Fitting a minibinder to a Rap1a immunity protein domain

A surface that mixes oily and polar groups poses a double problem: a binder has to cover the oily parts without stranding the polar ones away from water. This site, on a Rap1a immunity protein domain-containing protein from Gammaproteobacteria, set isoleucine, leucine, phenylalanine and proline among threonines, an asparagine and a lysine.

The target sequence was: MKVSKVILIVGMFFLFTNQVNALSVSNYKKLKKDDFSILKTHVNGVGQGIGWGNTLVENRLKQKLYCSPQKIALNAGNFITIIDTEIESGNWENTDPIELILIIGLEKTFPCE

The starting binder, 64 residues long, was: QSYRDLNFNSEKDREAYVYLSEKLEAEGATEADLEILFEILVSAKDEEVRAAVYRLLEKGYEQQ

Co-folded model of the target and the binder:
């Protein structure tokens, strides 16, 4: 009995330490309502990372995932607008990751060619 | 072709574009103005509208 109480406590601890590595549509909507500053920080980090990935792929492979203009500096508000527009299309589930949604939205907003 | 003839998604978007085009020329665009133009750009279904809004948005950023 004492050993099983320790196992239960350790098990509860592991449940609290599990991290979601992507932000679902449902959690995105919740953060947008409840903790907008946290959402902006997360979305900006993701968007800028995707942007640097796009630049690196262009330099190495001479191809881009999307073709945004040099003069438009994308920010968190821009990324949120793109995510919101893509979610409104109705093609996404509440469990889908907004990071993928952002990539798809960038490709649609800034098609190459 | 005049932007009055462009196929905006709504009359609200057309009115915003025309107003911000005139404002940008007269005094420049604010960050809020650029955000409005960006929303029109992302949602626009017509390619000519997207091109026109893109150029206006680009000009607005150059003035920052």
């Amino acid at each position: 009995m004492k050993v099983s109480k320790v196992i239960l406590i350790v098990g509860m601890f592991f449940l609290f330490t599990n991290q979601v590595n992507a932000l679902s549509v449902s959690n995105y909507k919740k953060l947008k309502k409840d903790d907008f500053s946290i959402l902006k920080t997360h979305v900006n980090g993701v968007g800028q990372g995707i942007g640097w990935g796009n630049t690196l792929v262009e330099n190495r492979l001479k191809q881009k995932l999307y073709c945004s203009p040099q003069k438009i500096a994308l920010n968190a508000g821009n990324f949120i607008t793109i995510i919101d527009t893509e979610i409104e299309s109705g093609n996404w589930e509440n469990t889908d990751p907004i990071e993928l949604i952002l990539i798809i939205g960038l490709e649609k907003t800034f098609p190459c060619e | 072709q005049s932007y009055r003839d462009l196929n905006f998604n709504s009359e609200k978007d057309r009115e915003a574009y025309v107003y911000l085009s005139e404002k940008l020329e007269a005094e420049g665009a604010t960050e809020a103005d650029l955000e409005i133009l960006f929303e029109i750009l992302v949602s626009a279904k017509d390619e000519e509208v997207r091109a026109a809004v893109y150029r206006l948005l680009e000009k607005g950023y150059e003035q920052q």

All structures and changes in binding described here were computed, and none was measured in the lab.

At the start, the binder's second helix laid Phe38, Glu39 and Val42 against the target helix around Thr81. Its third helix brought Tyr54, Leu57, Glu58, Tyr61 and Glu62 to the target loop bearing Pro69, Lys71 and Ile72. Each mutant was made from the working design, meaning the best one up to that point.

S10T left predicted binding to the target essentially unchanged. Neither serine nor threonine at this binder loop position kept up any contact with the target. Elsewhere, binder Arg50 gained hydrogen bonds to the backbone of target Lys108 and Thr109 and settled against Thr109, with no evident benefit. The swap was not kept.

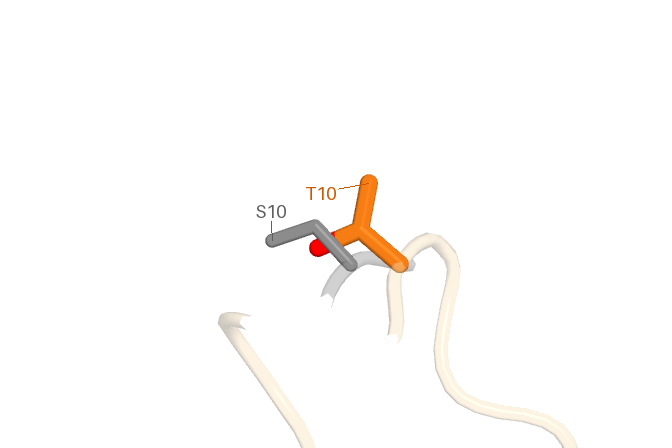
S10T, with no target residue near enough to draw; close-ups show the old side chain in gray, the new in orange and target residues in blue. Throughout, dashed lines are the polar contacts of just the one model drawn; a bond that most other predictions lack is treated as absent in the text.

My read on V42Y, from the prediction, was a probable loss in affinity. Val42, on the second helix, had nestled against target Thr81, Ile82 and Thr85. The mutant could not be placed reliably, so crowding by the much larger ring was only an inference. Valine stayed.

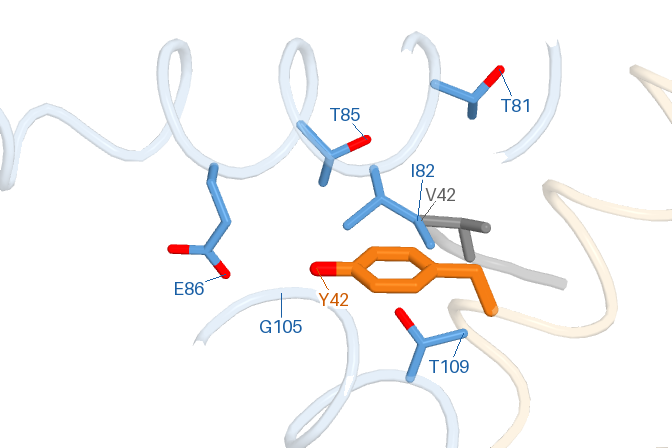
V42Y beside target Thr81, Ile82 and Thr85.

Predicted binding by the F38H mutant trailed that of the working design. Phe38 had lain among target Leu74, Asn78, Thr81, Ile82 and Phe110. Histidine's position was uncertain, but a smaller, more polar ring plausibly covered this largely oily patch less well.

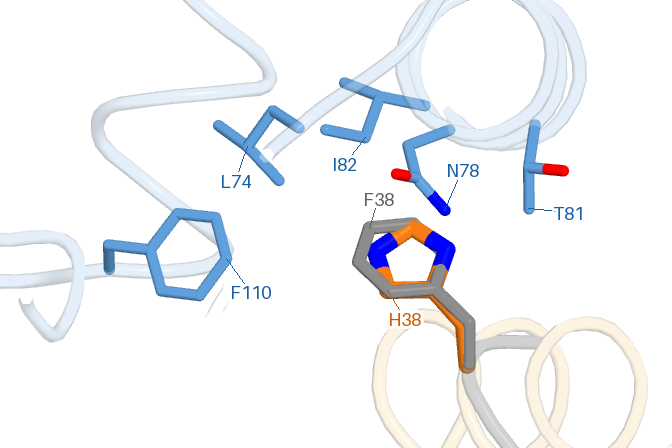
F38H among target Leu74, Asn78, Thr81, Ile82 and Phe110.

With Y61A, interaction with the target was expected to be about the same. Tyr61, on the third helix, had rested on target Ile72. Its ring seemed dispensable at this stage, although the alanine mutant gave no dependable structure to confirm that. Tyrosine was retained.

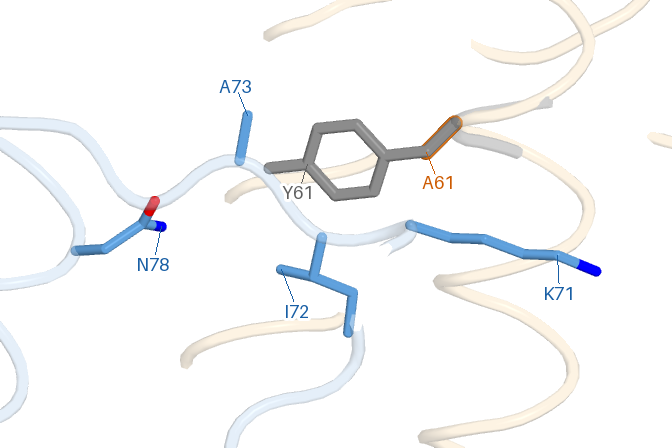
Y61A near target Lys71, Ile72, Ala73 and Asn78.

As for L57R, modelled binding suffered. Leu57, a helical turn before Tyr61, had also leaned on target Ile72. Where the arginine went was unclear, but bringing a long, charged side chain up to a hydrocarbon one may have been costly.

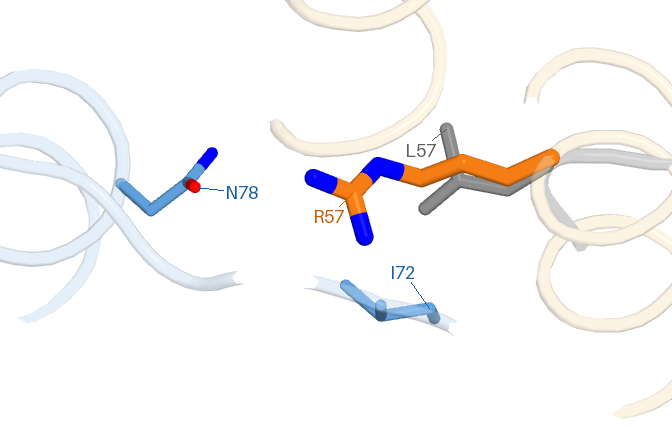
L57R with target Ile72 and Asn78.

In predicted binding, F38Y made the binder inferior to the working design. The swap added only a hydroxyl to the ring that had sat against target Leu74, Ile82 and Phe110. No trustworthy arrangement emerged; perhaps the patch offered that hydroxyl neither room nor a hydrogen-bond partner.

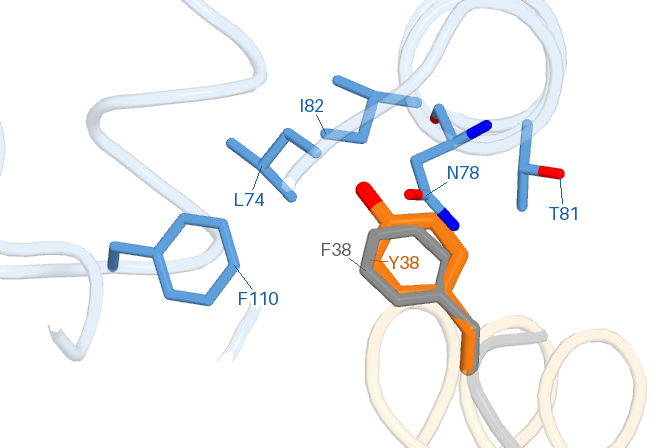
F38Y among target Leu74, Asn78, Thr81, Ile82 and Phe110.

E58R weakened computed binding to the target. Glu58, on the third helix, had lain along target Lys71, which formed a salt bridge with binder Glu62. The mutant's geometry was unresolved, but trading a negative charge for a positive one beside lysine was a plausible liability.

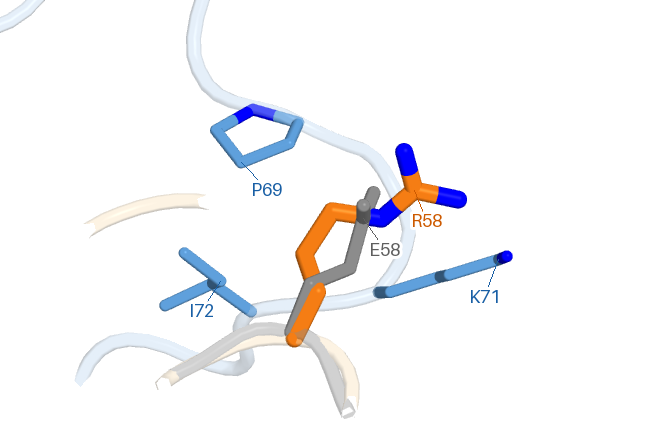
E58R facing target Pro69, Lys71 and Ile72.

I read the prediction for V42Y+E58D+Y61S as a likely drop in affinity. The original residues had touched both the target helix and the loop at Lys71 and Ile72, and their replacements could not be located with confidence. V42Y had already fared poorly alone, so neither the shorter aspartate nor the small serine could be singled out for blame.

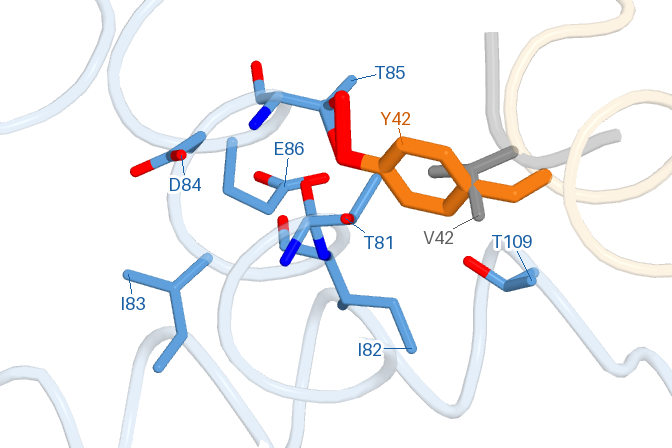
The V42Y swap of this mutant, with target residues including Thr81, Ile82 and Thr85.

Modelled binding by the F38R mutant fell short of the working design's. No reliable contacts replaced those of the phenyl ring. Arginine's charged tip is expensive to remove from water, which probably suited it poorly to target Leu74, Ile82 and Phe110.

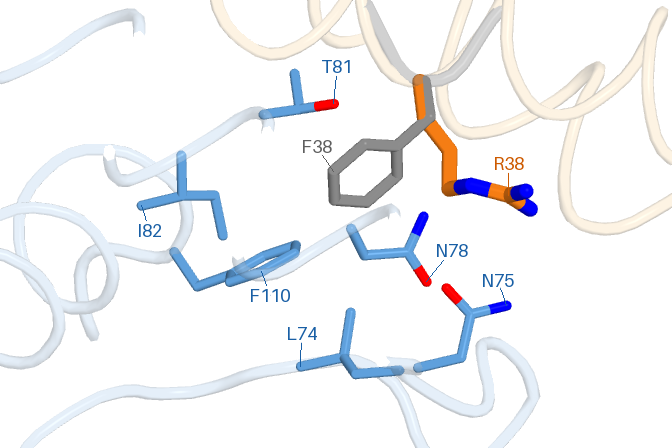
F38R with target residues including Leu74, Ile82 and Phe110.

Under E58I, interaction with the target was predicted to be disfavoured. A branched hydrocarbon took the place of the acid alongside target Lys71. Although its placement was uncertain, the result suggested that losing glutamate mattered even without adding a positive charge.

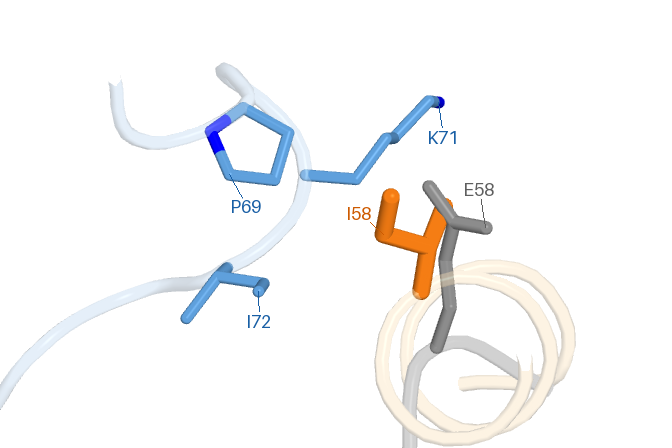
E58I beside target Pro69, Lys71 and Ile72.

In the case of E58Q, computed binding declined. This was an informative comparison, because glutamine has nearly glutamate's size and shape but no charge. It pointed to attraction toward target Lys71, though there was no firm mutant structure to check.

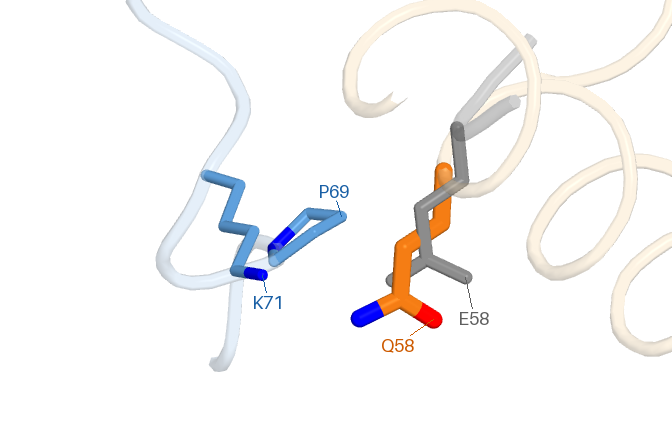
E58Q with target Pro69 and Lys71.

For binding the target, E39L+L41V+Y54G was expected to be inferior to the working design. Binder Glu39 had met target Thr81, binder Leu41 had grazed target Phe110, and binder Tyr54 had covered target Pro69 and Ile72. The new contacts were undetermined. Glycine tends to loosen a helix, but the effects of these swaps could not be separated.

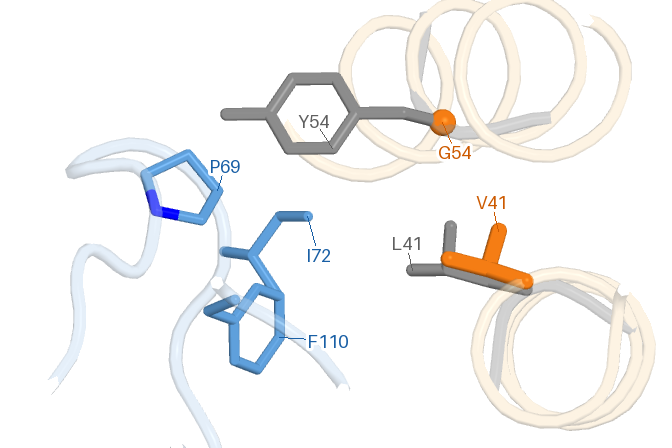
The Y54G and L41V swaps near target Pro69, Ile72 and Phe110.

E58L reduced predicted binding to the target. Leucine suits helices better than isoleucine does, yet it too failed to stand in for glutamate beside target Lys71. With the complex poorly defined, the missing charge remained the simplest guess.

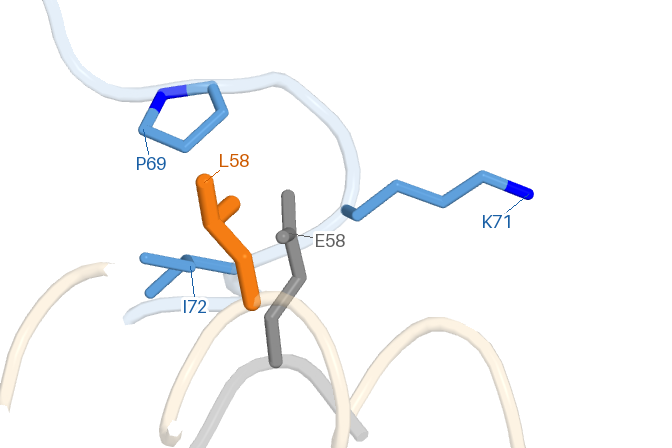
E58L next to target Pro69, Lys71 and Ile72.

My reading of E58Y was a probable loss in computed affinity. An aromatic ring can lie along a lysine, but no convincing arrangement with target Lys71 appeared. The inferred preference for an acid still fitted, and the starting sequence remained the working design.

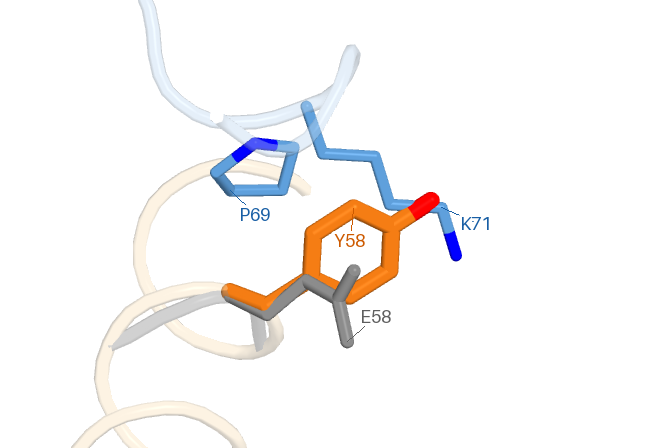
E58Y alongside target Pro69 and Lys71.

Predicted binding by the Y54L mutant far surpassed that of the working design. On the third helix, Tyr54 had touched target Pro69 and Ile72, whereas leucine kept only Pro69. Binder Glu58 now reached both of those residues, while binder Leu57 eased away from Ile72. The smaller side chain may have let the helix seat better against the target loop. Y54L was carried forward.

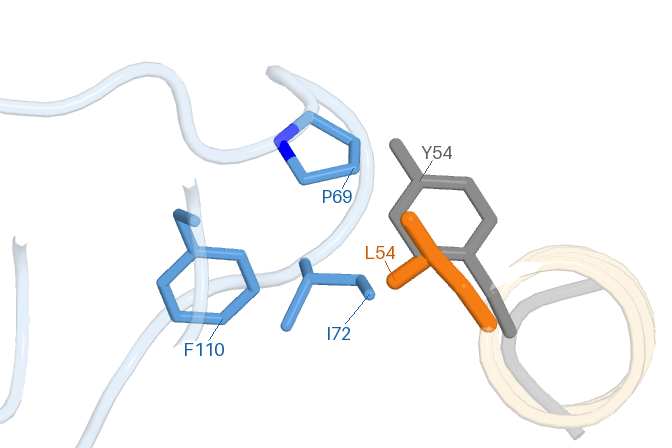
Y54L with target Pro69, Ile72 and Phe110.

With R50K+L57A+K59E, all on the third helix, interaction with the target was predicted to be favoured. Arg50 had held no steady contact, and Lys50 only brushed target Lys108 and Thr109. Ala57 skimmed target Ile72 as leucine had, and binder position 59 stayed out of contact. Elsewhere, binder Tyr61 gained a hydrogen bond to target Asn78. That bond may have helped, but no single swap could be credited. All three entered the working design.

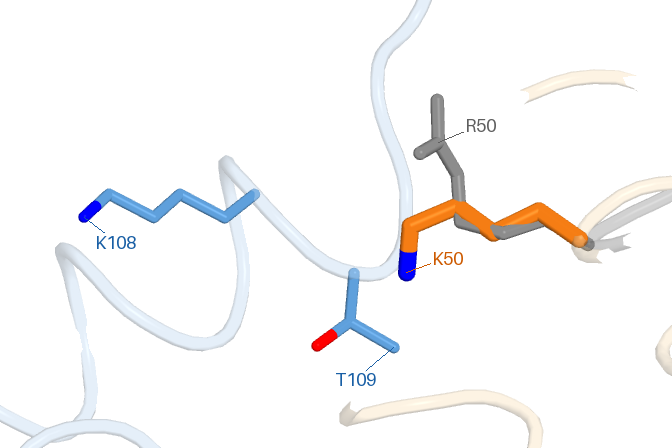
The R50K swap of this mutant, near target Lys108 and Thr109.

When it came to F38M, modelled binding suffered badly. Methionine touched target Ile72 and Phe110, giving up the ring's contacts with Leu74, Asn78, Thr81 and Ile82. Binder Glu39 gained hydrogen bonds to target Asn78 and Thr81, and binder Val42 traded target Thr85 for Asn78. Meanwhile, binder Glu58 left target Ile72, and binder Tyr61 lost its hydrogen bond. A flexible hydrophobic chain apparently could not hold the interface in register as the flat ring had. Phenylalanine stayed.

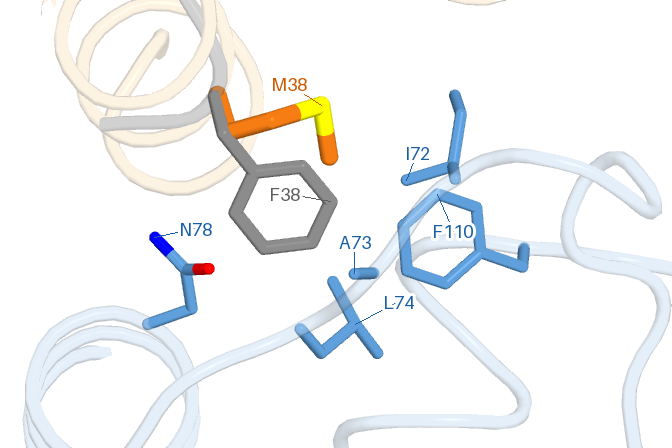
F38M among target Ile72, Ala73, Leu74, Asn78 and Phe110.

In terms of predicted binding, K50Y made the binder superior to the working design. Where Lys50 had only grazed target Lys108 and Thr109, tyrosine formed a hydrogen bond to the backbone of Thr109. Its rigid ring presumably presented a polar group more steadily than lysine's mobile chain. The swap was kept.

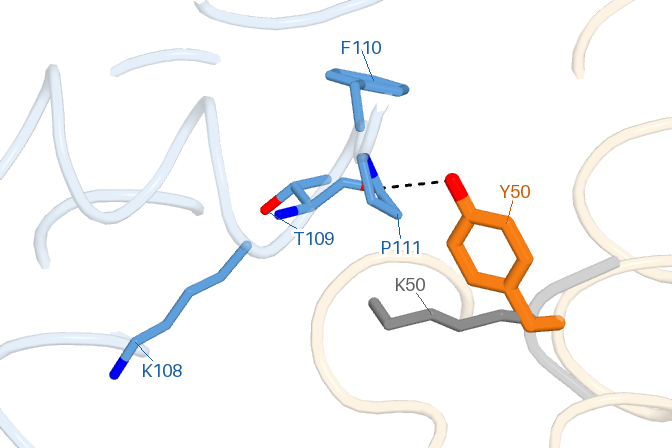
K50Y beside target Lys108, Thr109, Phe110 and Pro111.

That mutant was the best design overall, differing from the start by R50Y+Y54L+L57A+K59E. Its predicted binding was far better than the starting design's, and its interface was modelled with confidence.

Its sequence was: QSYRDLNFNSEKDREAYVYLSEKLEAEGATEADLEILFEILVSAKDEEVYAAVLRLAEEGYEQQ

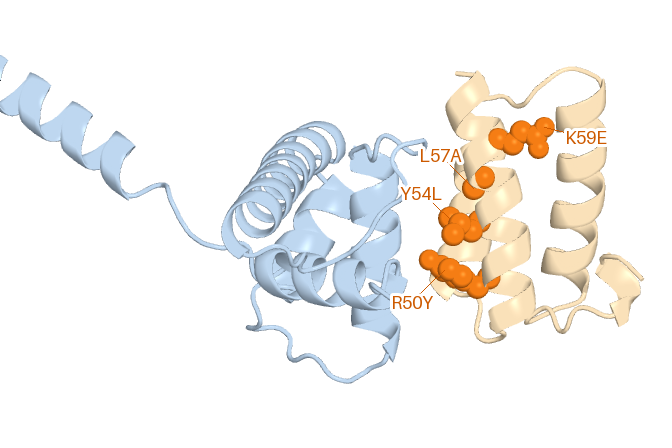
The whole final complex, with the target in pale blue, the binder in pale orange and side chains that differ from the start as orange spheres.

On the binder's second helix, the predictions favoured Phe38 on the patch around target Leu74, Ile82 and Phe110, over histidine, tyrosine, arginine or methionine. They preferred compact Val42 to a bulky tyrosine against the target helix, with binder Glu39 and Leu41 adding contacts to target Thr81 and Phe110, respectively.

On the third helix, they favoured Glu58 beside target Lys71 over every neutral or positive replacement tried, while binder Glu62, never varied, supplied the salt bridge. They also preferred leucine to tyrosine at 54 and disfavoured arginine at 57, where alanine was accommodated alongside other swaps. Binder Tyr50 and Tyr61 offered hydrogen bonds to the target's Thr109 backbone and Asn78, respectively, with the clearer evidence of benefit at 50. Overall, the predictions favoured a phenyl ring on the oily patch, modest bulk at 42 and 54, negative charge by the lysine, and a hydrogen-bond partner for the target's available backbone.